Designing a Helical Binder for the Glycine Cleavage System H Protein

A phenylalanine on a β-strand, bordered by valines and acidic side chains, marks our site on the glycine cleavage system H protein of Rhizobium etli. We approach it with an 87-residue minibinder. Every structure and binding outcome discussed here is computed rather than measured.

Target: MLKFTAEHEWLELDGDVATVGITTYAVEQLGDLVFVELPEVGKSFSKNDDAATVESVKAASEVYCPLDGEITAVNDAIVADPSLINSDPQGAGWFFKLKLKNRADADGLLDEAAYKELIA

Starting binder: SSASKLSEEEQERLFRSVLKELLRRDPRARESFEAFVRGEISMQEVMIIFTALVAKYFPNIERKDLTIVLRQYLKLLKAVQEARERQ

Modelled complex:
């Protein structure tokens, strides 16, 4: 199940675990990415905490944690090669996996239609 | 703890130590930087090469130290790019 935030994060839900990244729209605004900082595995975040940082040639941006939860995995491939985010932002370009404190919190996030309306 | 982070001076020393070792061990460290300075490869490309070299020669580097080293190298590359643009 795919959900979105107004801060241009996507979530792919599988049970109580969300895979999190930034949308194609966010990547288009940033340009060519050169650096990523990911959170520590095992760290807990609240919704809207700064969880990761991404830097392009021209700008730096925070990636917010979209829901309360604990980091269970990070994508070391995008640290080694941030251009994966440029080429496949909603696939290979994923940032981290988040075990949700309360799975029902995801029901308040945007679906794809609502997100497309937001960025139109 | 992770809250007891290295000072800026300590971060620069870590970076210089890593860079010195890469320059000693692998000609690609110097070659890729010089190619970037000449405009032959992009900032994105030289970051990928540098990251691969760090991984090759420092395979047990802690994530926090890797982040420091990569951020310091990026800072250097951006300073070089700014200097070129002012010419």
């Amino acid at each position: 199940m795919l959900k979105f935030t107004a801060e241009h994060e996507w979530l792919e839900l599988d049970g109580d675990v969300a895979t999190v990244g930034i949308t194609t729209y966010a990547v288009e605004q940033l340009g060519d990415l050169v650096f990523v900082e990911l959170p520590e595995v095992g760290k807990s975040f609240s919704k809207n905490d700064d969880a990761a940082t991404v830097e392009s040639v021209k700008a730096a941006s925070e990636v917010y944690c979209p829901l309360d939860g604990e980091i269970t995995a990070v994508n070391d491939a995008i640290v080694a090669d941030p251009s994966l985010i440029n080429s496949d932002p909603q696939g290979a370009g994923w940032f981290f996996k988040l075990k949700l404190k309360n799975r029902a919190d995801a029901d308040g996030l945007l679906d794809e239609a609502a997100y497309k309306e937001l960025i139109a | 703890s992770s809250a007891s982070k290295l000072s800026e001076e300590e971060q620069e020393r870590l970076f210089r130590s890593v860079l010195k070792e890469l320059l000693r061990r692998d000609p690609r460290a110097r070659e890729s930087f010089e190619a970037f300075v000449r405009g032959e490869i992009s900032m994105q490309e030289v970051m990928i090469i540098f990251t691969a070299l760090v991984a090759k020669y420092f395979p047990n580097i802690e994530r926090k130290d890797l982040t420091i080293v990569l951020r310091q190298y990026l800072k250097l590359l951006k300073a070089v790019q700014e200097a070129r643009e002012r010419q």

The binder's helix 4 lies across that phenylalanine, target Phe35, while helix 3 runs from target Val34 toward Ala80 and Asp81. Mutations always refer to the binder. Each design is built on, and compared with, the best so far, called the working design.

Design 1. The binder is altered by Ile48→Ala/Leu70→Ile. Ile48 rests on target Asp81, and Leu70 on target Phe35. The predicted grip is greatly loosened. Ile70 still meets Phe35, but Ala48 has no steady partner. Lost packing at 48 or a poorer shape at 70 could be responsible.

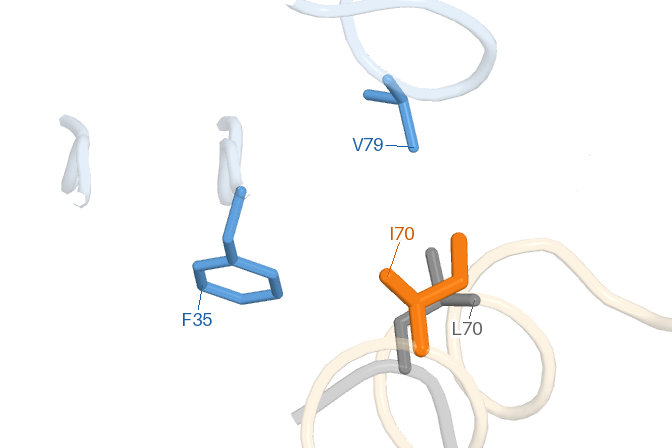
Leu70→Ile near target Phe35 and Val79, with the old side chain gray, the new one orange and target residues blue. Each close-up shows one of several predicted models, with close polar atoms joined by dashes; only those that persist from model to model count as bonds in the text.

Design 2. Glu82→Ala changes a helix 4 residue with no steady target contact. Here is what it does: it leaves predicted affinity about the same. Alanine makes no contact either, suggesting that this position contributes little. We keep the starting binder.

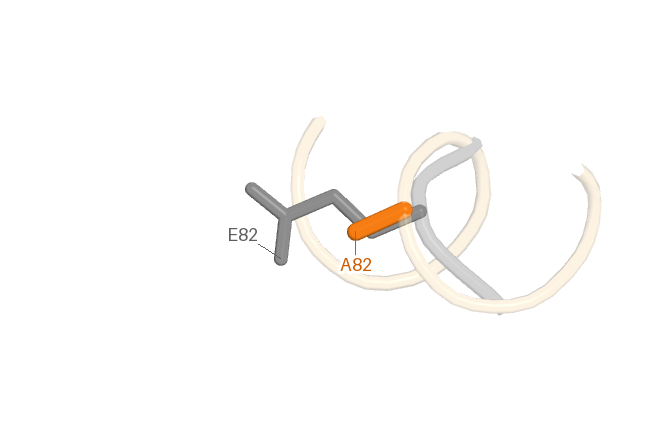
Glu82→Ala, with no target residue close enough to draw.

Design 3. In Leu66→Met/Leu74→Met, the first leucine grazes target Val79 and the second packs against target Val34, Phe35 and Glu55. Introducing the pair is expected to lower binding sharply. No reliable pose emerges. Flexible methionine may fit this surface less snugly than leucine, though we cannot tell which position matters.

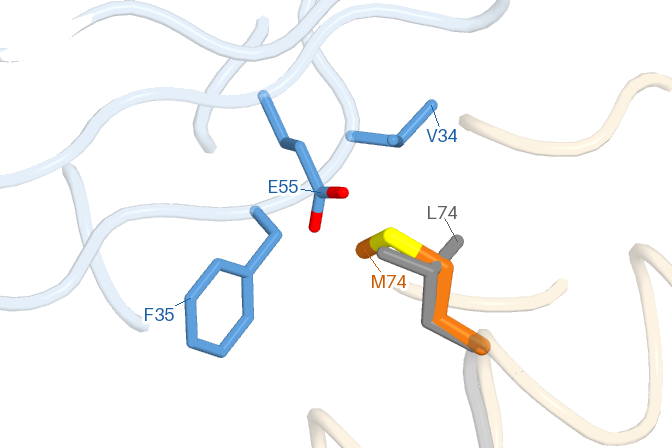
Leu74→Met overlaid on the earlier pose, beside target Val34, Phe35 and Glu55.

Design 4. Arg71→Val replaces a side chain that lies on target Phe35 and forms a salt bridge with target Glu37. For this binder, modelled association is strongly disfavored relative to the working design, and its placement becomes uncertain. Arginine offers both a long aliphatic stem for the ring and a charged tip for the carboxylate; short, neutral valine probably serves neither well.

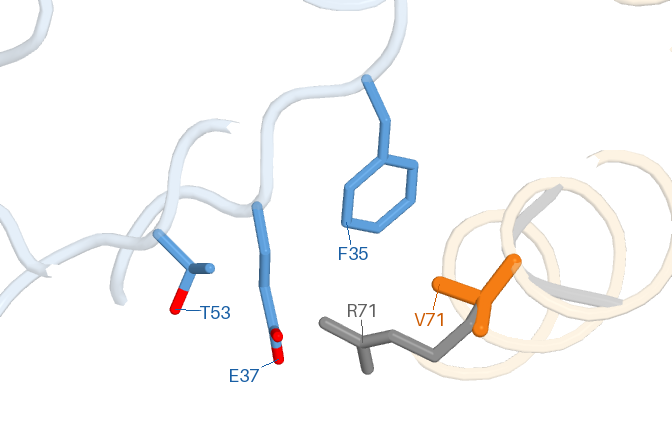
Arg71→Val overlaid on the earlier pose, near target Phe35, Glu37 and Thr53.

Design 5. Next comes Gln44→Trp/Ile48→Phe/Leu74→Tyr. Gln44 hydrogen-bonds to the target's Leu33 backbone and Asn86 and touches Ser83; Ile48 meets Asp81, and Leu74 meets Val34, Phe35 and Glu55. The short version: likely much worse binding. The binder docks differently, with Trp44 brushing target Thr53 and Glu62, Phe48 on Glu55, Lys58 and Ala59, and Tyr74 against Phe35 and hydrogen-bonded to Glu37. Together, the aromatics may be too bulky for the original arrangement.

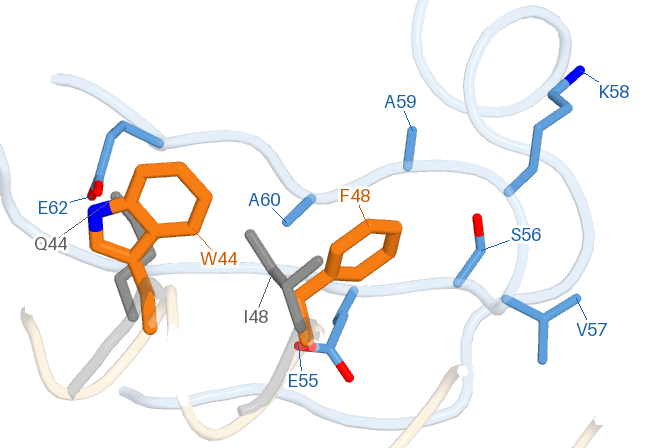
Gln44→Trp/Ile48→Phe, with the old binder overlaid on the new pose, near target Glu55 through Ala60 and Glu62.

Design 6. The binder is altered by Met47→Phe, where methionine only skims target Val34. Its computed hold is weakened considerably. Phe47 does pack on Val34, so the contacts do not explain the loss. Perhaps the rigid ring crowds its neighbors.

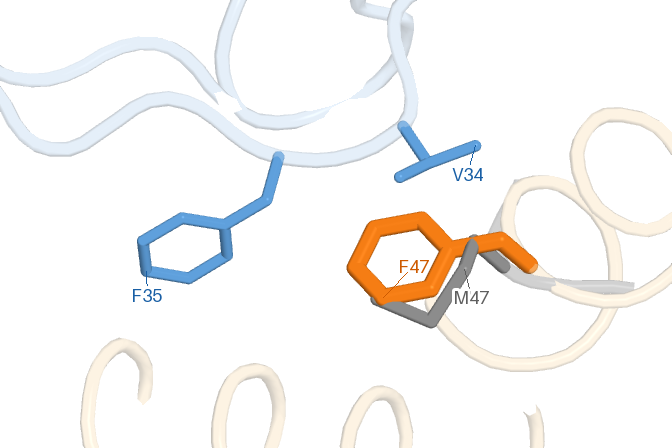
Met47→Phe beside target Val34 and Phe35.

Design 7. Leu66→Ala/Arg71→Asn/Leu74→Ile changes the residues facing, respectively, target Val79, the Phe35 and Glu37 pair, and the patch around Val34. This combination lowers predicted affinity steeply and yields no trustworthy pose. Asparagine, like valine, lacks arginine's reach and charge, but the other mutations may share the blame.

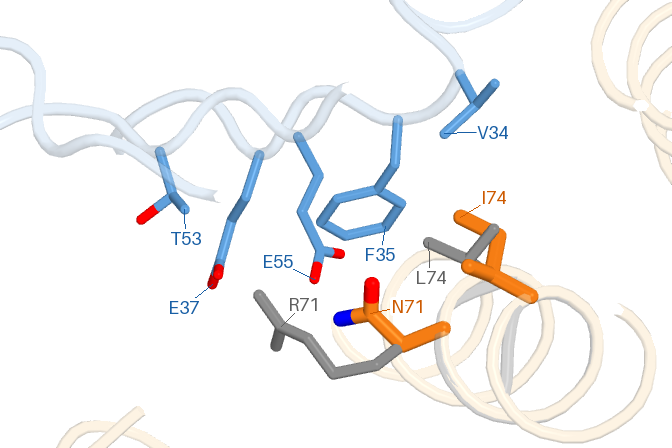
Leu74→Ile/Arg71→Asn overlaid on the earlier pose, with target Val34, Phe35, Glu37, Thr53 and Glu55.

Design 8. Val46→Glu/Ala55→Leu changes helix 3 residues that have no steady target partner. Introducing them is predicted to raise binding, and this becomes the working design. Glu46 stays off the target, while Leu55 just reaches target Ala80. Binder Gln44 also gains contact with target Asp32, but it does so in designs 1 and 6 too. A slightly wider hydrophobic edge may help, although neither mutation is tested alone.

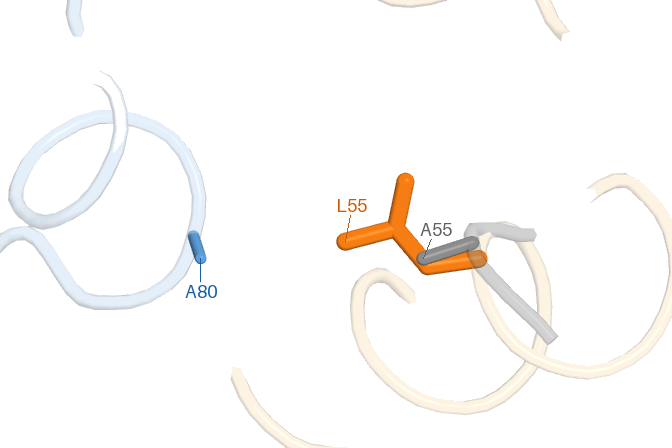
Ala55→Leu near target Ala80.

Design 9. Ala3→Gln falls in the binder's N-terminal loop, which has no lasting contact with the target. Modelled association is on par with the working design. Glutamine finds no partner either, and the mutation is not retained.

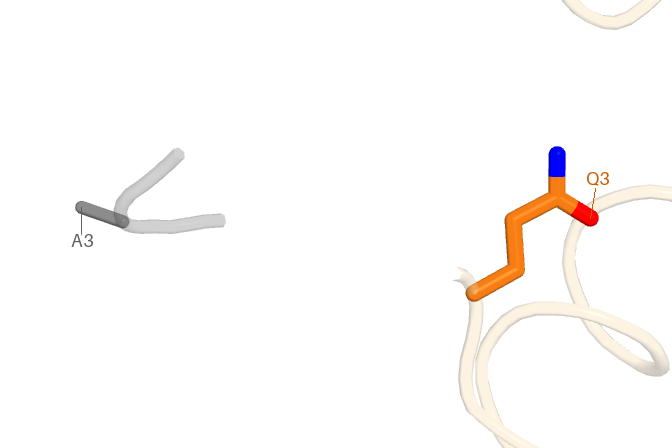
Ala3→Gln, with the old binder overlaid on the new pose and no target residue close enough to draw.

Design 10. Consider Gln44→Ala/Arg63→Gly/Leu74→Tyr. Gln44 hydrogen-bonds to target Leu33 and Asn86, Arg63 pairs with target Asp76, and Leu74 covers Val34, Phe35 and Glu55. In brief: likely far worse binding. The binder has no dependable placement. Alanine and glycine cannot make those side-chain bonds, and glycine tends to destabilize helices, but the individual costs are unknown.

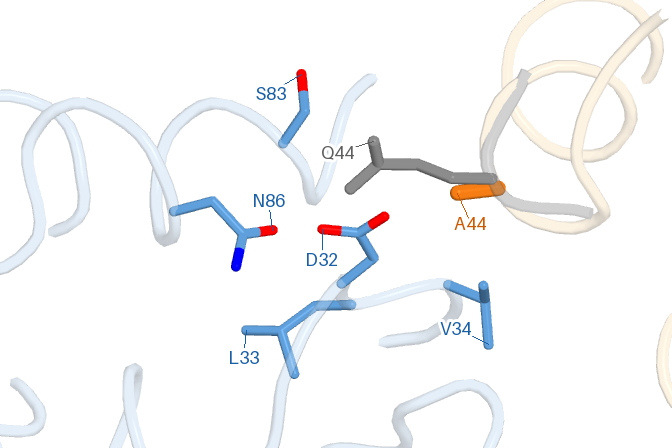
Gln44→Ala overlaid on the earlier pose, among target Asp32, Leu33, Val34, Ser83 and Asn86.

Design 11. The binder is altered by Arg16→Met/Ser17→Ala/Lys78→Arg. The helix 1 residues, 16 and 17, are off the interface; Lys78 pairs with target Glu55 and hydrogen-bonds to the Ser56 backbone. The predicted grip is tightened, and all three mutations carry forward. Arg78 keeps both interactions, and binder Arg63 gains hydrogen bonds to the target backbone at Leu38 and Pro39. Arginine's broad guanidinium group may suit position 78, or helix 1 may become more stable.

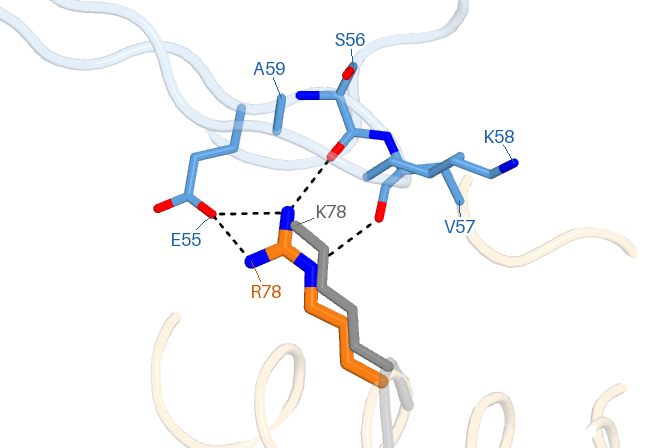
Lys78→Arg beside target Glu55, Ser56, Val57, Lys58 and Ala59.

Design 12. Thr51→Ala trims a helix 3 residue that sits against target Ala80. Here is its effect: it raises computed affinity, giving a new working design. Ala51 still packs on Ala80, although binder Arg63 loses its bond to target Leu38. Alanine plausibly fits this close, nonpolar approach better, and it favors helices more than threonine does.

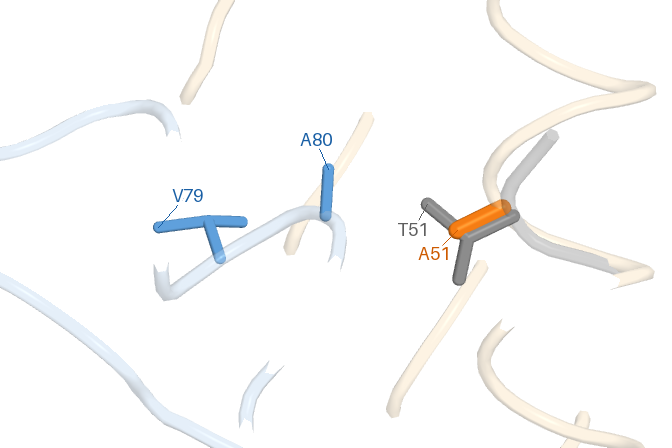
Thr51→Ala facing target Val79 and Ala80.

Design 13. Ala3→Gln/Ile48→Lys combines the noncontacting loop position with the isoleucine on target Asp81. Introducing both should, by prediction, leave binding about intact. Gln3 remains free, while Lys48 keeps the packing and adds a salt bridge to Asp81. Ion pairs near solvent often yield little, since both charges must shed water. Neither mutation is adopted.

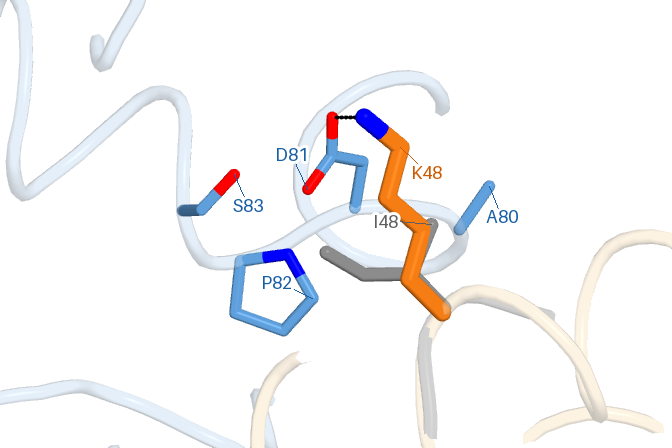
Ile48→Lys near target Ala80, Asp81, Pro82 and Ser83.

Design 14. In Ala3→Gln/Ile68→Val, neither original residue holds a steady target contact. Predicted association is level with the working design, which stays as it is. The replacements make no contacts either, and the binder apparently tolerates a smaller side chain at 68.

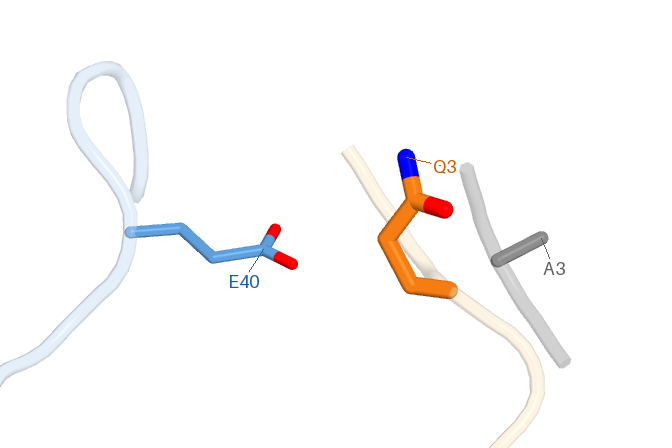
Ala3→Gln, with target Glu40 drawn.

Design 15. Leu66→Ala shortens a helix 4 residue that now packs against target Val79. The short version: likely worse binding. Ala66 no longer reaches the target, so the cost probably comes from lost hydrophobic packing. Leucine stays.

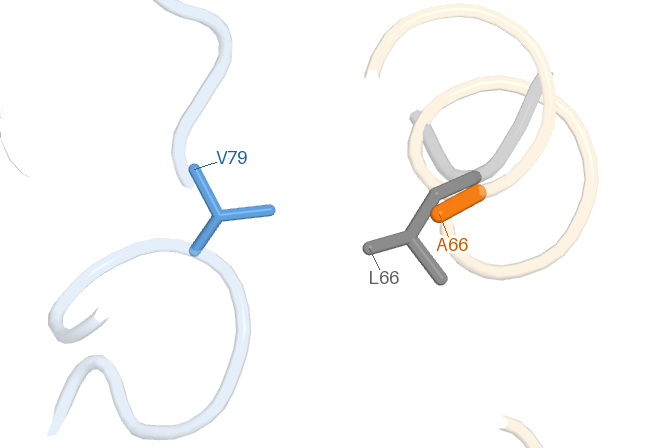
Leu66→Ala opposite target Val79.

Design 16. The binder is altered by Leu74→Phe/Arg78→Tyr. Leu74 lies on target Val34 and Phe35; Arg78 pairs with target Glu55 and hydrogen-bonds to the backbone of Ser56 and Val57. The modelled grip is loosened. Phe74 keeps leucine's partners and adds Glu55, whereas Tyr78 only brushes Val57. Losing the charged network is a plausible cause, though the larger ring at 74 may contribute.

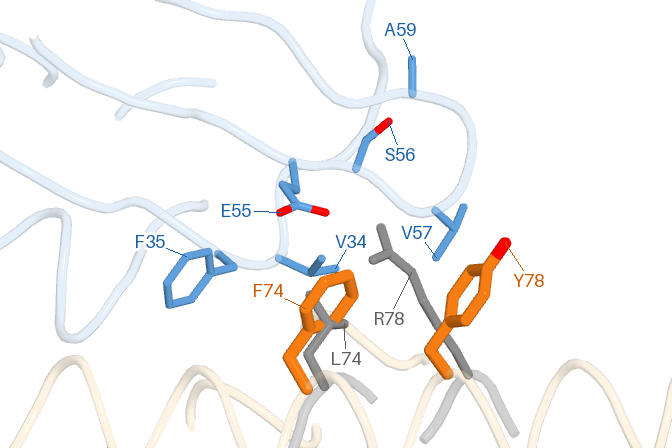
Leu74→Phe/Arg78→Tyr near target Val34, Phe35, Glu55, Ser56, Val57 and Ala59.

The best overall is design 12, carrying Arg16→Met/Ser17→Ala/Val46→Glu/Thr51→Ala/Ala55→Leu/Lys78→Arg. It is predicted to bind far better than the starting binder, with a confidently modelled interface.

Final binder: SSASKLSEEEQERLFMAVLKELLRRDPRARESFEAFVRGEISMQEEMIIFAALVLKYFPNIERKDLTIVLRQYLKLLRAVQEARERQ

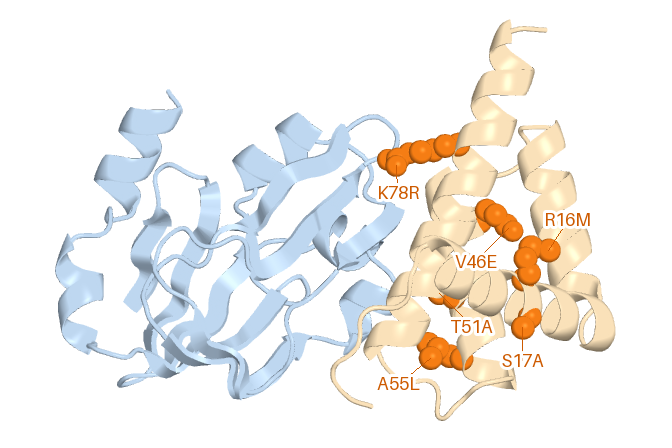
The final complex, with the target pale blue, the binder pale orange and side chains that differ from the start as orange spheres.

What does this target want? The predictions favor a hydrophobic center ringed by positive charge. Binder Leu66, Leu70 and Leu74 cover target Val79, Phe35 and Val34, assisted by Thr67 on Phe35 and Met43 on Val34 and Val57. Around them, long basic side chains meet the target's acids: Arg63 at Asp76, Arg71 at Glu37 and Glu55, and Arg78 at Glu55 and the adjoining backbone. On helix 3, the models favor small alanine at 51 opposite target Ala80, accept isoleucine or lysine at 48 against Asp81, and retain Gln44 for its hydrogen bonds to Leu33 and Asn86.

The clearest predicted penalties come from shortening Arg71 or Leu66 and from placing phenylalanine at 47. Replacing Gln44 or Leu74 also looks unwise, although that evidence comes only from combined mutations. Added bulk deserves particular caution here, because an extra contact need not bring better predicted binding.